The target is a universal stress protein from Enterococcus.

Target sequence: MKESYKKILVAVDGSTASTDAFNEALNIAERNGAKLFILTVVDYKFSLGDPAFINDALKFHLNNAEIELEQLIANSDISKLDYETKIDSGNPKRKIVDYAVETQVDLIIVGSTGKGAVEQAIVGSTTAYVVNHASCNVMVVKP

Starting antibody Fv, with its heavy chain (HC) and light chain (LC) each numbered sequentially: VH: QVQLVQSGAEVKKPGASVKVSCKAFGYYFGVLDVHWVRQAPGQGLEWVGWIKPGNGKTNYAQKFQGRVTMTRDTSISTAYMELSRLRSDDTAVYYCARLSISLNALNIWGQGTMVTVSS VL: DIQMTQSPSSVSASVGDRVTIACRASESVGSSLNWYQQRPGKAPQLLIYAASSLQSGVPSRFSGSGSGTDFTLTINSLQPEDFATYYCQQSYSQRFTFGGGTKLEIK

Predicted structure:
Amino acid sequence: MKESYKKILVAVDGSTASTDAFNEALNIAERNGAKLFILTVVDYKFSLGDPAFINDALKFHLNNAEIELEQLIANSDISKLDYETKIDSGNPKRKIVDYAVETQVDLIIVGSTGKGAVEQAIVGSTTAYVVNHASCNVMVVKP
Amino acid sequence: QVQLVQSGAEVKKPGASVKVSCKAFGYYFGVLDVHWVRQAPGQGLEWVGWIKPGNGKTNYAQKFQGRVTMTRDTSISTAYMELSRLRSDDTAVYYCARLSISLNALNIWGQGTMVTVSS
Amino acid sequence: DIQMTQSPSSVSASVGDRVTIACRASESVGSSLNWYQQRPGKAPQLLIYAASSLQSGVPSRFSGSGSGTDFTLTINSLQPEDFATYYCQQSYSQRFTFGGGTKLEIK
């Protein structure tokens, strides 16, 4: 039985759902005195196309992800938390699970849907994958 | 434009302390880590440590543990590095540099601050 | 801490030459290896990140390669502005380390 969480991973992608997940993660990390790992994964599916432009598109999206992360944190009070930030590229569902193993987190917090989701009350494919493959507890934050 | 502007050159005696400032312009100061790197005359680059502006957490190279203190003042977008019990071999240019999370590299550097320690 | 060893410590070359600089890590750093250029009297500037990716504004005559422990910076067709000191640096661990530097001088 876990008395408190020590290391928490939150995945953010700029969507409203992930912003809600982030705000919940801040509250949970503060209440538990936990270290918060904040992960953004740039999905390289947006780079499908001419190989000559794949690097330029990835660089653009990486820069945008950094700006979005800066804005998310600027709109919050992270000063009381021990935290790390990471921006990665690749398949989000696999990167989230891999980073959770690397950091040995005991909780993963994700939104119920991700970027690009239409207005539906369904669990996104990334969230479903993380729930099924994570080796630790997963919290899905609903709207 | 994004830039880091450092305080001016310092001349100190052995045993004294020095505090170098690094003011950030053109971006939100509260997220990206600030690193300090020094370079003795004619020598290579030596990593000193980093500070997270968001919470003030630091990490120092083992060589500097107990002598360096890194701080920040987010209200004026400024990072500081203080080095105490100065020795003549602390004579160096001290750089601040900002870490880009997406590049995982120091992509913006201050102009450097020369600190001279002489008896 | 991860030790970074650069070779050679200096190299003499002419405009138009091809130069290769090696960097070896004491343990695997994956692709978390960066290269910096430092001109005399100036701050270092990021040249290559993630072992092989060129920073914005860096000419295509620069290239980086390698992974794990062994890395190479290559400059094809040297230009006068390329005479500088080059540093590798690992960003794999929480504590960064730099190579000793390679001074590239005009012959």

Every structure and outcome here comes from a computed prediction, with nothing measured in a laboratory.

## Trial 1: HC S102

In CDR-H3, HC S102 rests against target L62 and I87, and its backbone hydrogen-bonds to target E66. What does S to T at position 102 do?

Predicted binding is sharply reduced, and the starting design remains the current lead. The variant has no reliable pose from which to read contacts. Threonine adds only a methyl group, so this spot may have little room for a branch next to the backbone.

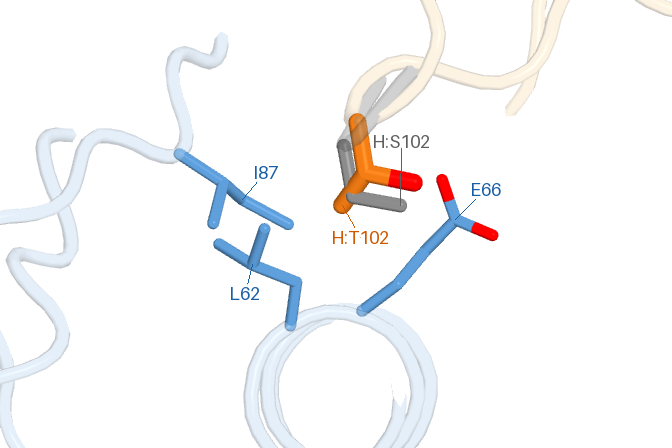
S to T at HC position 102, with the old side chain in gray, the new one in orange and target L62, E66 and I87 in blue. Here and below, any dashes link polar atoms that lie close in one sampled model; only those that persist from model to model count as bonds in the text.

## Trial 2: HC S102

How does the same site, against target L62 and I87, respond to S to W at HC position 102?

The variant comes out far behind in the prediction and cannot be placed with confidence. The indole ring is probably too large to fit where the target's helix meets its strand.

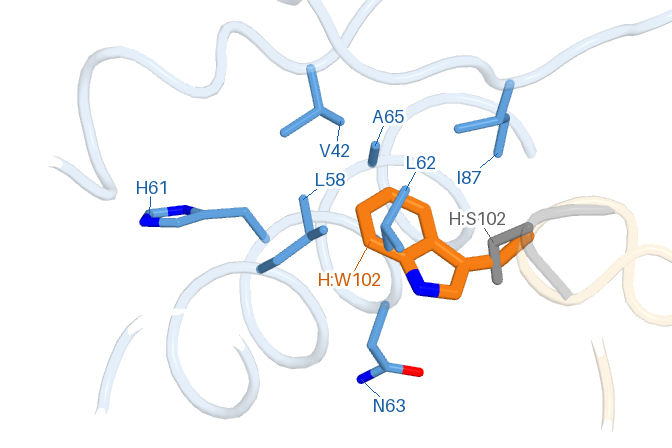
S to W at HC position 102, overlaid on the current lead's pose near target L58, H61, L62, A65 and I87.

## Trial 3: HC N55 and I101

HC N55 in CDR-H2 touches target S79 and Y83 and hydrogen-bonds to the backbone of L81. HC I101 in CDR-H3 lies along target T85, K86 and I87, with a backbone hydrogen bond to E66. What follows from N to R at position 55 with I to L at position 101?

The pair is predicted to be strongly deleterious, and no dependable pose emerges. Arginine may be too long to keep asparagine's hydrogen bond, or leucine may fit the strand poorly. Their effects cannot be separated.

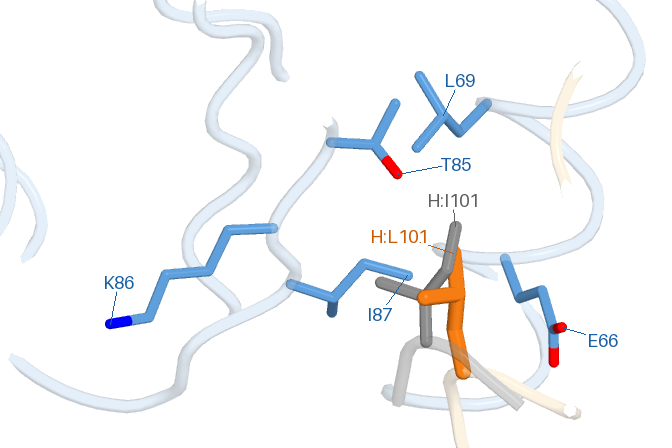
I to L at HC position 101, with target E66, L69, T85, K86 and I87.

## Trial 4: HC S102

The current lead still has serine against target L62 and I87. What about S to N at HC position 102?

This replacement is predicted to be neutral and is not kept. Asparagine retains the target L62 contact and the backbone bond to E66, but no longer packs against I87. LC L54 also loses its backbone bond to target K59. Asparagine branches farther out than threonine and is much smaller than tryptophan, which may explain why it is tolerated.

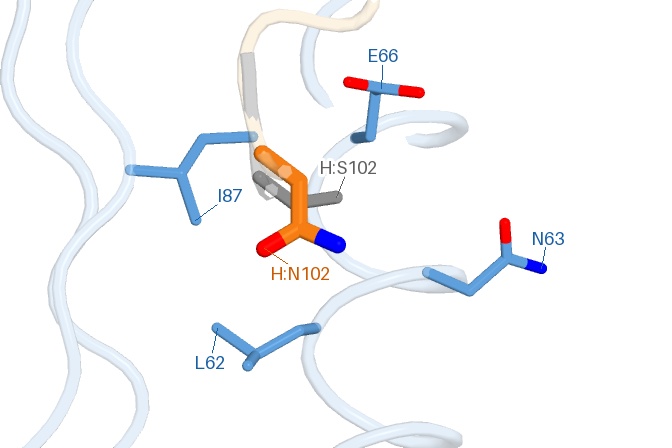
S to N at HC position 102, with target L62, N63, E66 and I87.

## Trial 5: HC I101

HC I101 covers the target strand from T85 to I87. How does I to F at position 101, still hydrophobic but now aromatic, compare?

The variant is predicted to bind much more weakly, and its placement is uncertain. Hydrophobicity alone seems insufficient: a broad, rigid ring may not fit where isoleucine does.

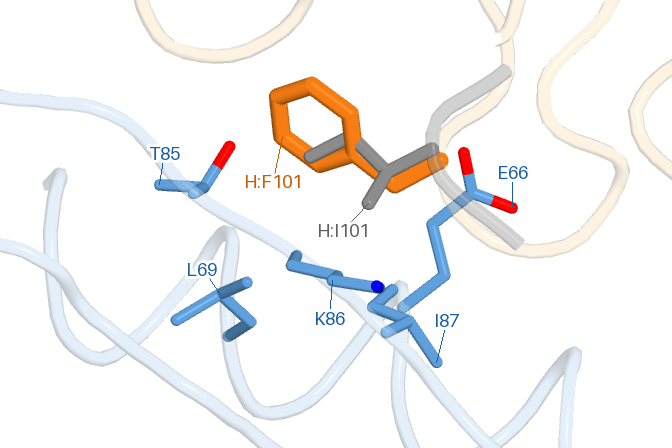
I to F at HC position 101, with target E66, L69, T85, K86 and I87.

## Trial 6: HC G30 and V31

In CDR-H1, HC G30 grazes target Y83, while HC V31 sits against E70 and I73 on the target helix. What is the effect of G to I at position 30 with V to R at position 31?

Together they are predicted to be very harmful, leaving no trustworthy pose. A long, charged arginine may be unsuited to valine's place beside hydrophobic target I73, though this trial does not isolate it.

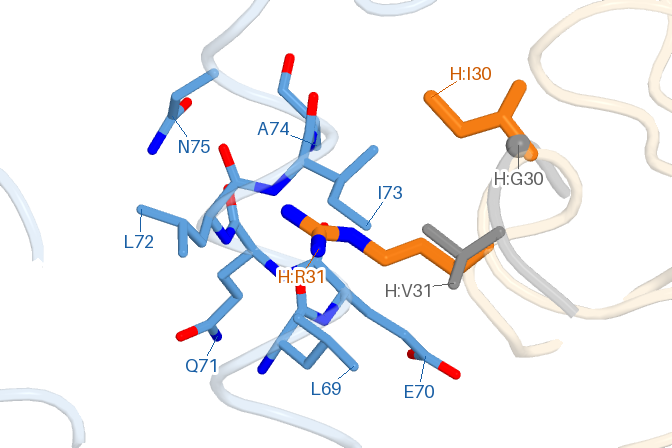
G to I at HC position 30 and V to R at HC position 31, overlaid on the current lead's pose near target E70, I73 and A74.

## Trial 7: HC V31 and L32

HC V31 meets target E70 and I73, and its neighbor HC L32 meets target E66 and E70. How do V to N at position 31 and L to K at position 32 fare?

Predicted binding is greatly reduced, with no convincing pose. Lysine might seem a natural partner for the glutamates, but making both positions polar may cost more in packing than charge attraction returns.

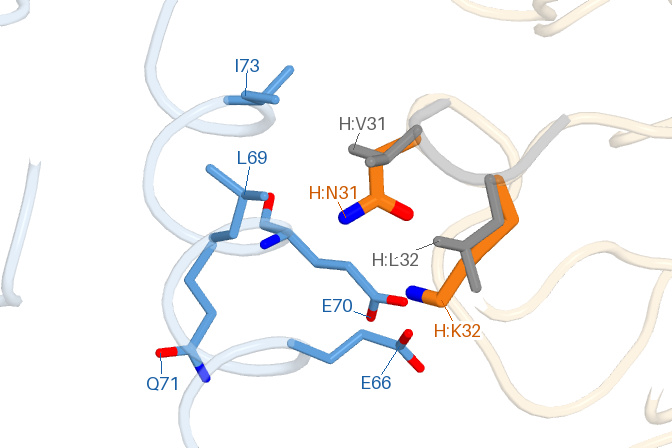
V to N at HC position 31 and L to K at HC position 32, overlaid on the current lead's pose near target E66, E70 and I73.

## Trial 8: HC K52 and S100

HC K52 in CDR-H2 forms a salt bridge with target E84, and HC S100 in CDR-H3 hydrogen-bonds to target E66. What happens with K to E at position 52 and S to N at position 100?

This variant falls far behind in the prediction, and its contacts are unresolved. The reversed charge could repel target E84, while asparagine could disturb the bond to E66. Either or both may be responsible.

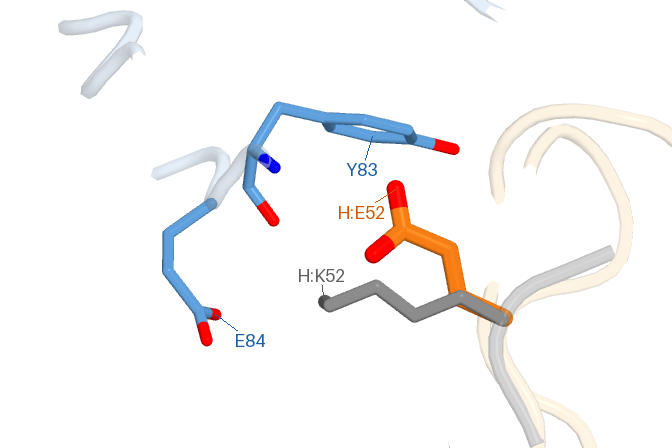
K to E at HC position 52, overlaid on the current lead's pose near target Y83 and E84.

## Trial 9: HC Y28

HC Y28 in CDR-H1 leans on target A74. What comes of removing its ring through Y to A at position 28?

The replacement is predicted to be beneficial, and this variant becomes the current lead. HC A28 lies against target E70 and Q71. Contact with target T85 passes from HC I101 to HC V31, and HC S102 loses its packing against target I87. The smaller residue may let the loop settle more comfortably on the helix.

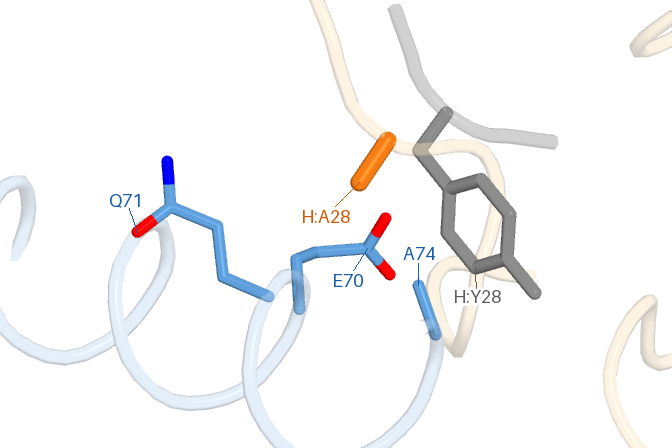
Y to A at HC position 28, with target E70, Q71 and A74.

## Trial 10: HC L32

In the current lead, HC L32 contacts target E66 and E70, with a backbone hydrogen bond to E70. What does L to Y at position 32 bring?

Predicted binding is greatly improved, so the replacement joins HC A28 in the current lead. Tyrosine packs against both glutamates and hydrogen-bonds to target E70 through its side chain. A broad ring with a polar tip plausibly suits this acidic surface.

Nearby, HC A28 gains a backbone bond to target E70 but leaves Q71, HC V31 trades target T85 for A74, and HC I101 reaches target L69. The salt bridge from HC K52 to target E84 disappears, suggesting that it is dispensable here.

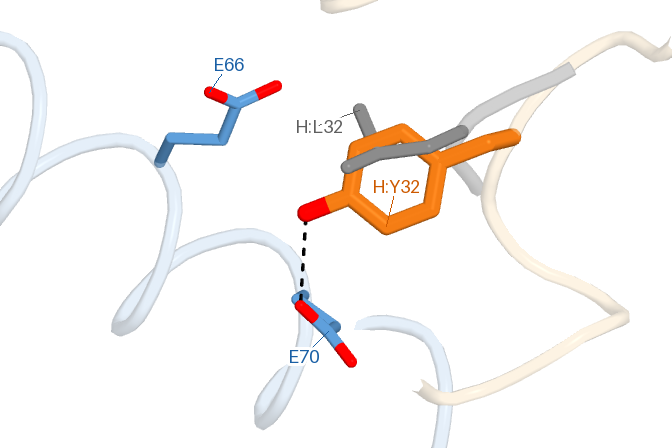
L to Y at HC position 32, with target E66 and E70.

## Trial 11: HC G30 and S102

HC G30 only brushes target Y83. HC S102 now touches target L62, E66 and I87, bonding to E66 through both backbone and side chain. What results from G to I at position 30 with S to A at position 102?

The variant is predicted to bind more tightly, and both replacements enter the current lead. HC A102 keeps the packing and backbone bond without the hydroxyl, while HC I30 makes only glancing contact with target I73, A74 and Y83. Alanine may suit its hydrophobic neighbors, but neither replacement can be credited alone. The result also makes arginine the likelier problem in trial 6, although the background differs.

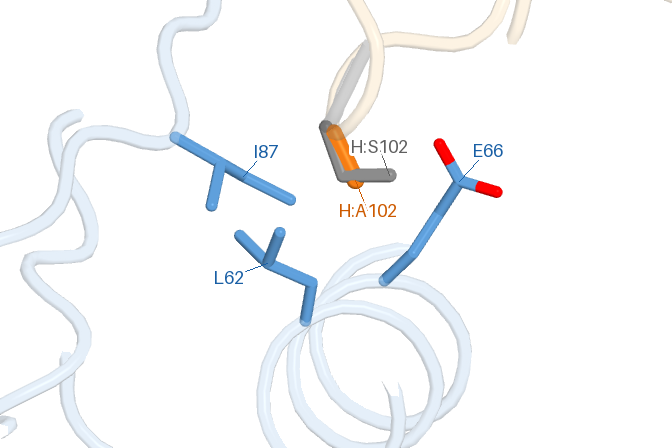
S to A at HC position 102, with target L62, E66 and I87.

## Trial 12: HC Y32 and I101

HC Y32 lies across target E66 and E70, bonding to the latter, and HC I101 contacts target L69 and T85 through I87. Where do Y to N at position 32 and I to H at position 101 leave the design?

It comes out far behind the current lead in the prediction, without a credible pose. Losing the tyrosine ring, putting polar histidine into a largely nonpolar contact, or both could account for this.

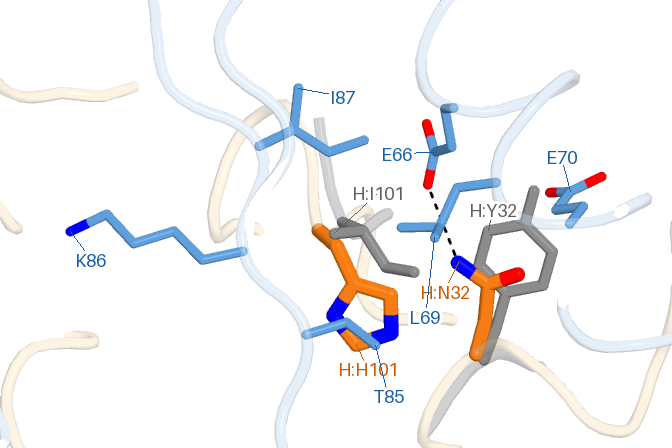
Y to N at HC position 32 and I to H at HC position 101, with target E66, L69, E70 and T85 through I87.

## Trial 13: HC A28

HC A28 touches target E70 and bonds to it through the backbone. What does a positive charge do here, with A to K at position 28?

Predicted binding is essentially unchanged, and alanine stays. Lysine contacts target E70 and A74, but lacks the backbone bond and forms no salt bridge. The added packing may offset the lost bond.

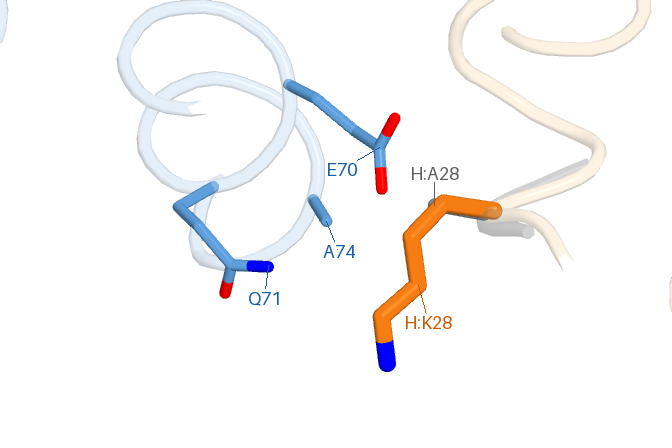
A to K at HC position 28, with target E70, Q71 and A74.

## Trial 14: HC G54

In CDR-H2, HC G54 just skims target I78, S79 and Y83. How does G to A at position 54 turn out?

It is predicted to be harmless but offers no gain, so glycine stays. Alanine packs against target Y83 as HC N55 loses that contact, which may amount to an even exchange.

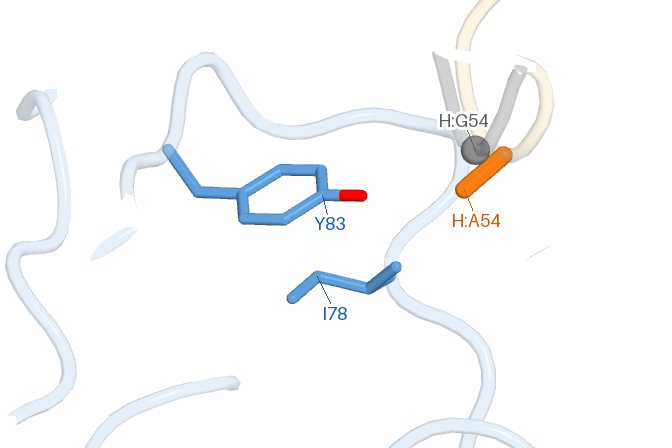
G to A at HC position 54, with target I78 and Y83.

## Trial 15: HC Y32 and D33

HC Y32 engages target E66 and E70, whereas its CDR-H1 neighbor HC D33 has no consistent target contact. What do Y to H at position 32 and D to Y at position 33 do?

The combination is predicted to be highly deleterious and is dropped. Histidine preserves tyrosine's packing and hydrogen bond, and HC Y33 finds no steady partner, so the local contacts do not explain the result. Elsewhere, HC A28 loses its bond to target E70, HC V31 leaves target A74, and HC A102 leaves target I87. One or both replacements may shift the loops.

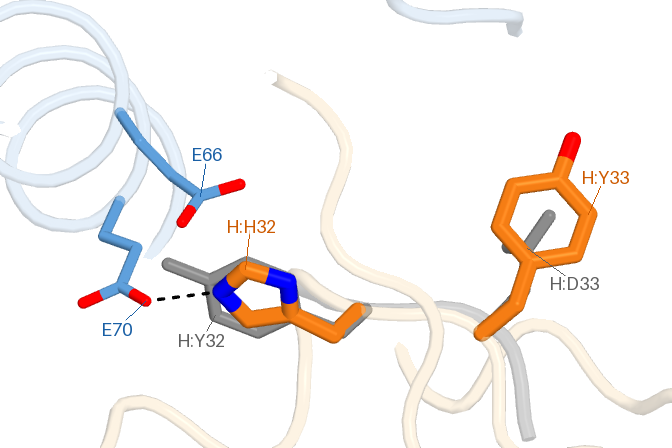
Y to H at HC position 32 and D to Y at HC position 33, with target E66 and E70.

## The resulting design

The best design overall comes from trial 11 and is predicted to bind far more tightly than the start. Its HC carries Y to A at position 28, G to I at position 30, L to Y at position 32 and S to A at position 102.

Final sequence: VH: QVQLVQSGAEVKKPGASVKVSCKAFGYAFIVYDVHWVRQAPGQGLEWVGWIKPGNGKTNYAQKFQGRVTMTRDTSISTAYMELSRLRSDDTAVYYCARLSIALNALNIWGQGTMVTVSS VL: DIQMTQSPSSVSASVGDRVTIACRASESVGSSLNWYQQRPGKAPQLLIYAASSLQSGVPSRFSGSGSGTDFTLTINSLQPEDFATYYCQQSYSQRFTFGGGTKLEIK

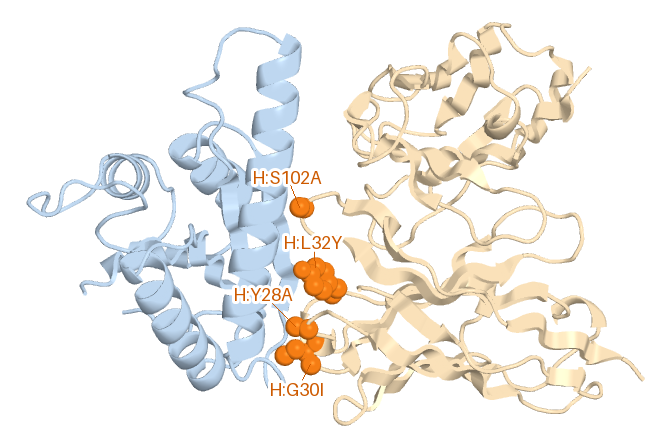
The final complex, with the target in pale blue, the binder in pale orange and side chains that differ from the start as orange spheres.

The predictions favor a binder that hydrogen-bonds to target E66 and E70 while fitting compact nonpolar side chains against the helix and adjacent strand. In CDR-H1, tyrosine at HC 32 has the clearest support, alongside valine at HC 31 and alanine at HC 28, where lysine does about as well. In CDR-H3, they favor serine at HC 100 to bond with target E66, isoleucine at HC 101 to span helix and strand, and a small residue at HC 102, with alanine doing best when paired with HC I30. HC K52 and N55 hold the region around target Y83. LC L54 and Q94, never varied, bond to target K59 and E84 respectively.

The predictions argue against threonine or tryptophan at HC 102 and phenylalanine at HC 101. Paired replacements give less certain warnings against polar residues at HC 31, giving up HC Y32 or I101, an acid at HC 52, and larger residues at HC 33, 55 or 100. On this acidic helix, they favor close fit and well-placed hydrogen bonds over added positive charge.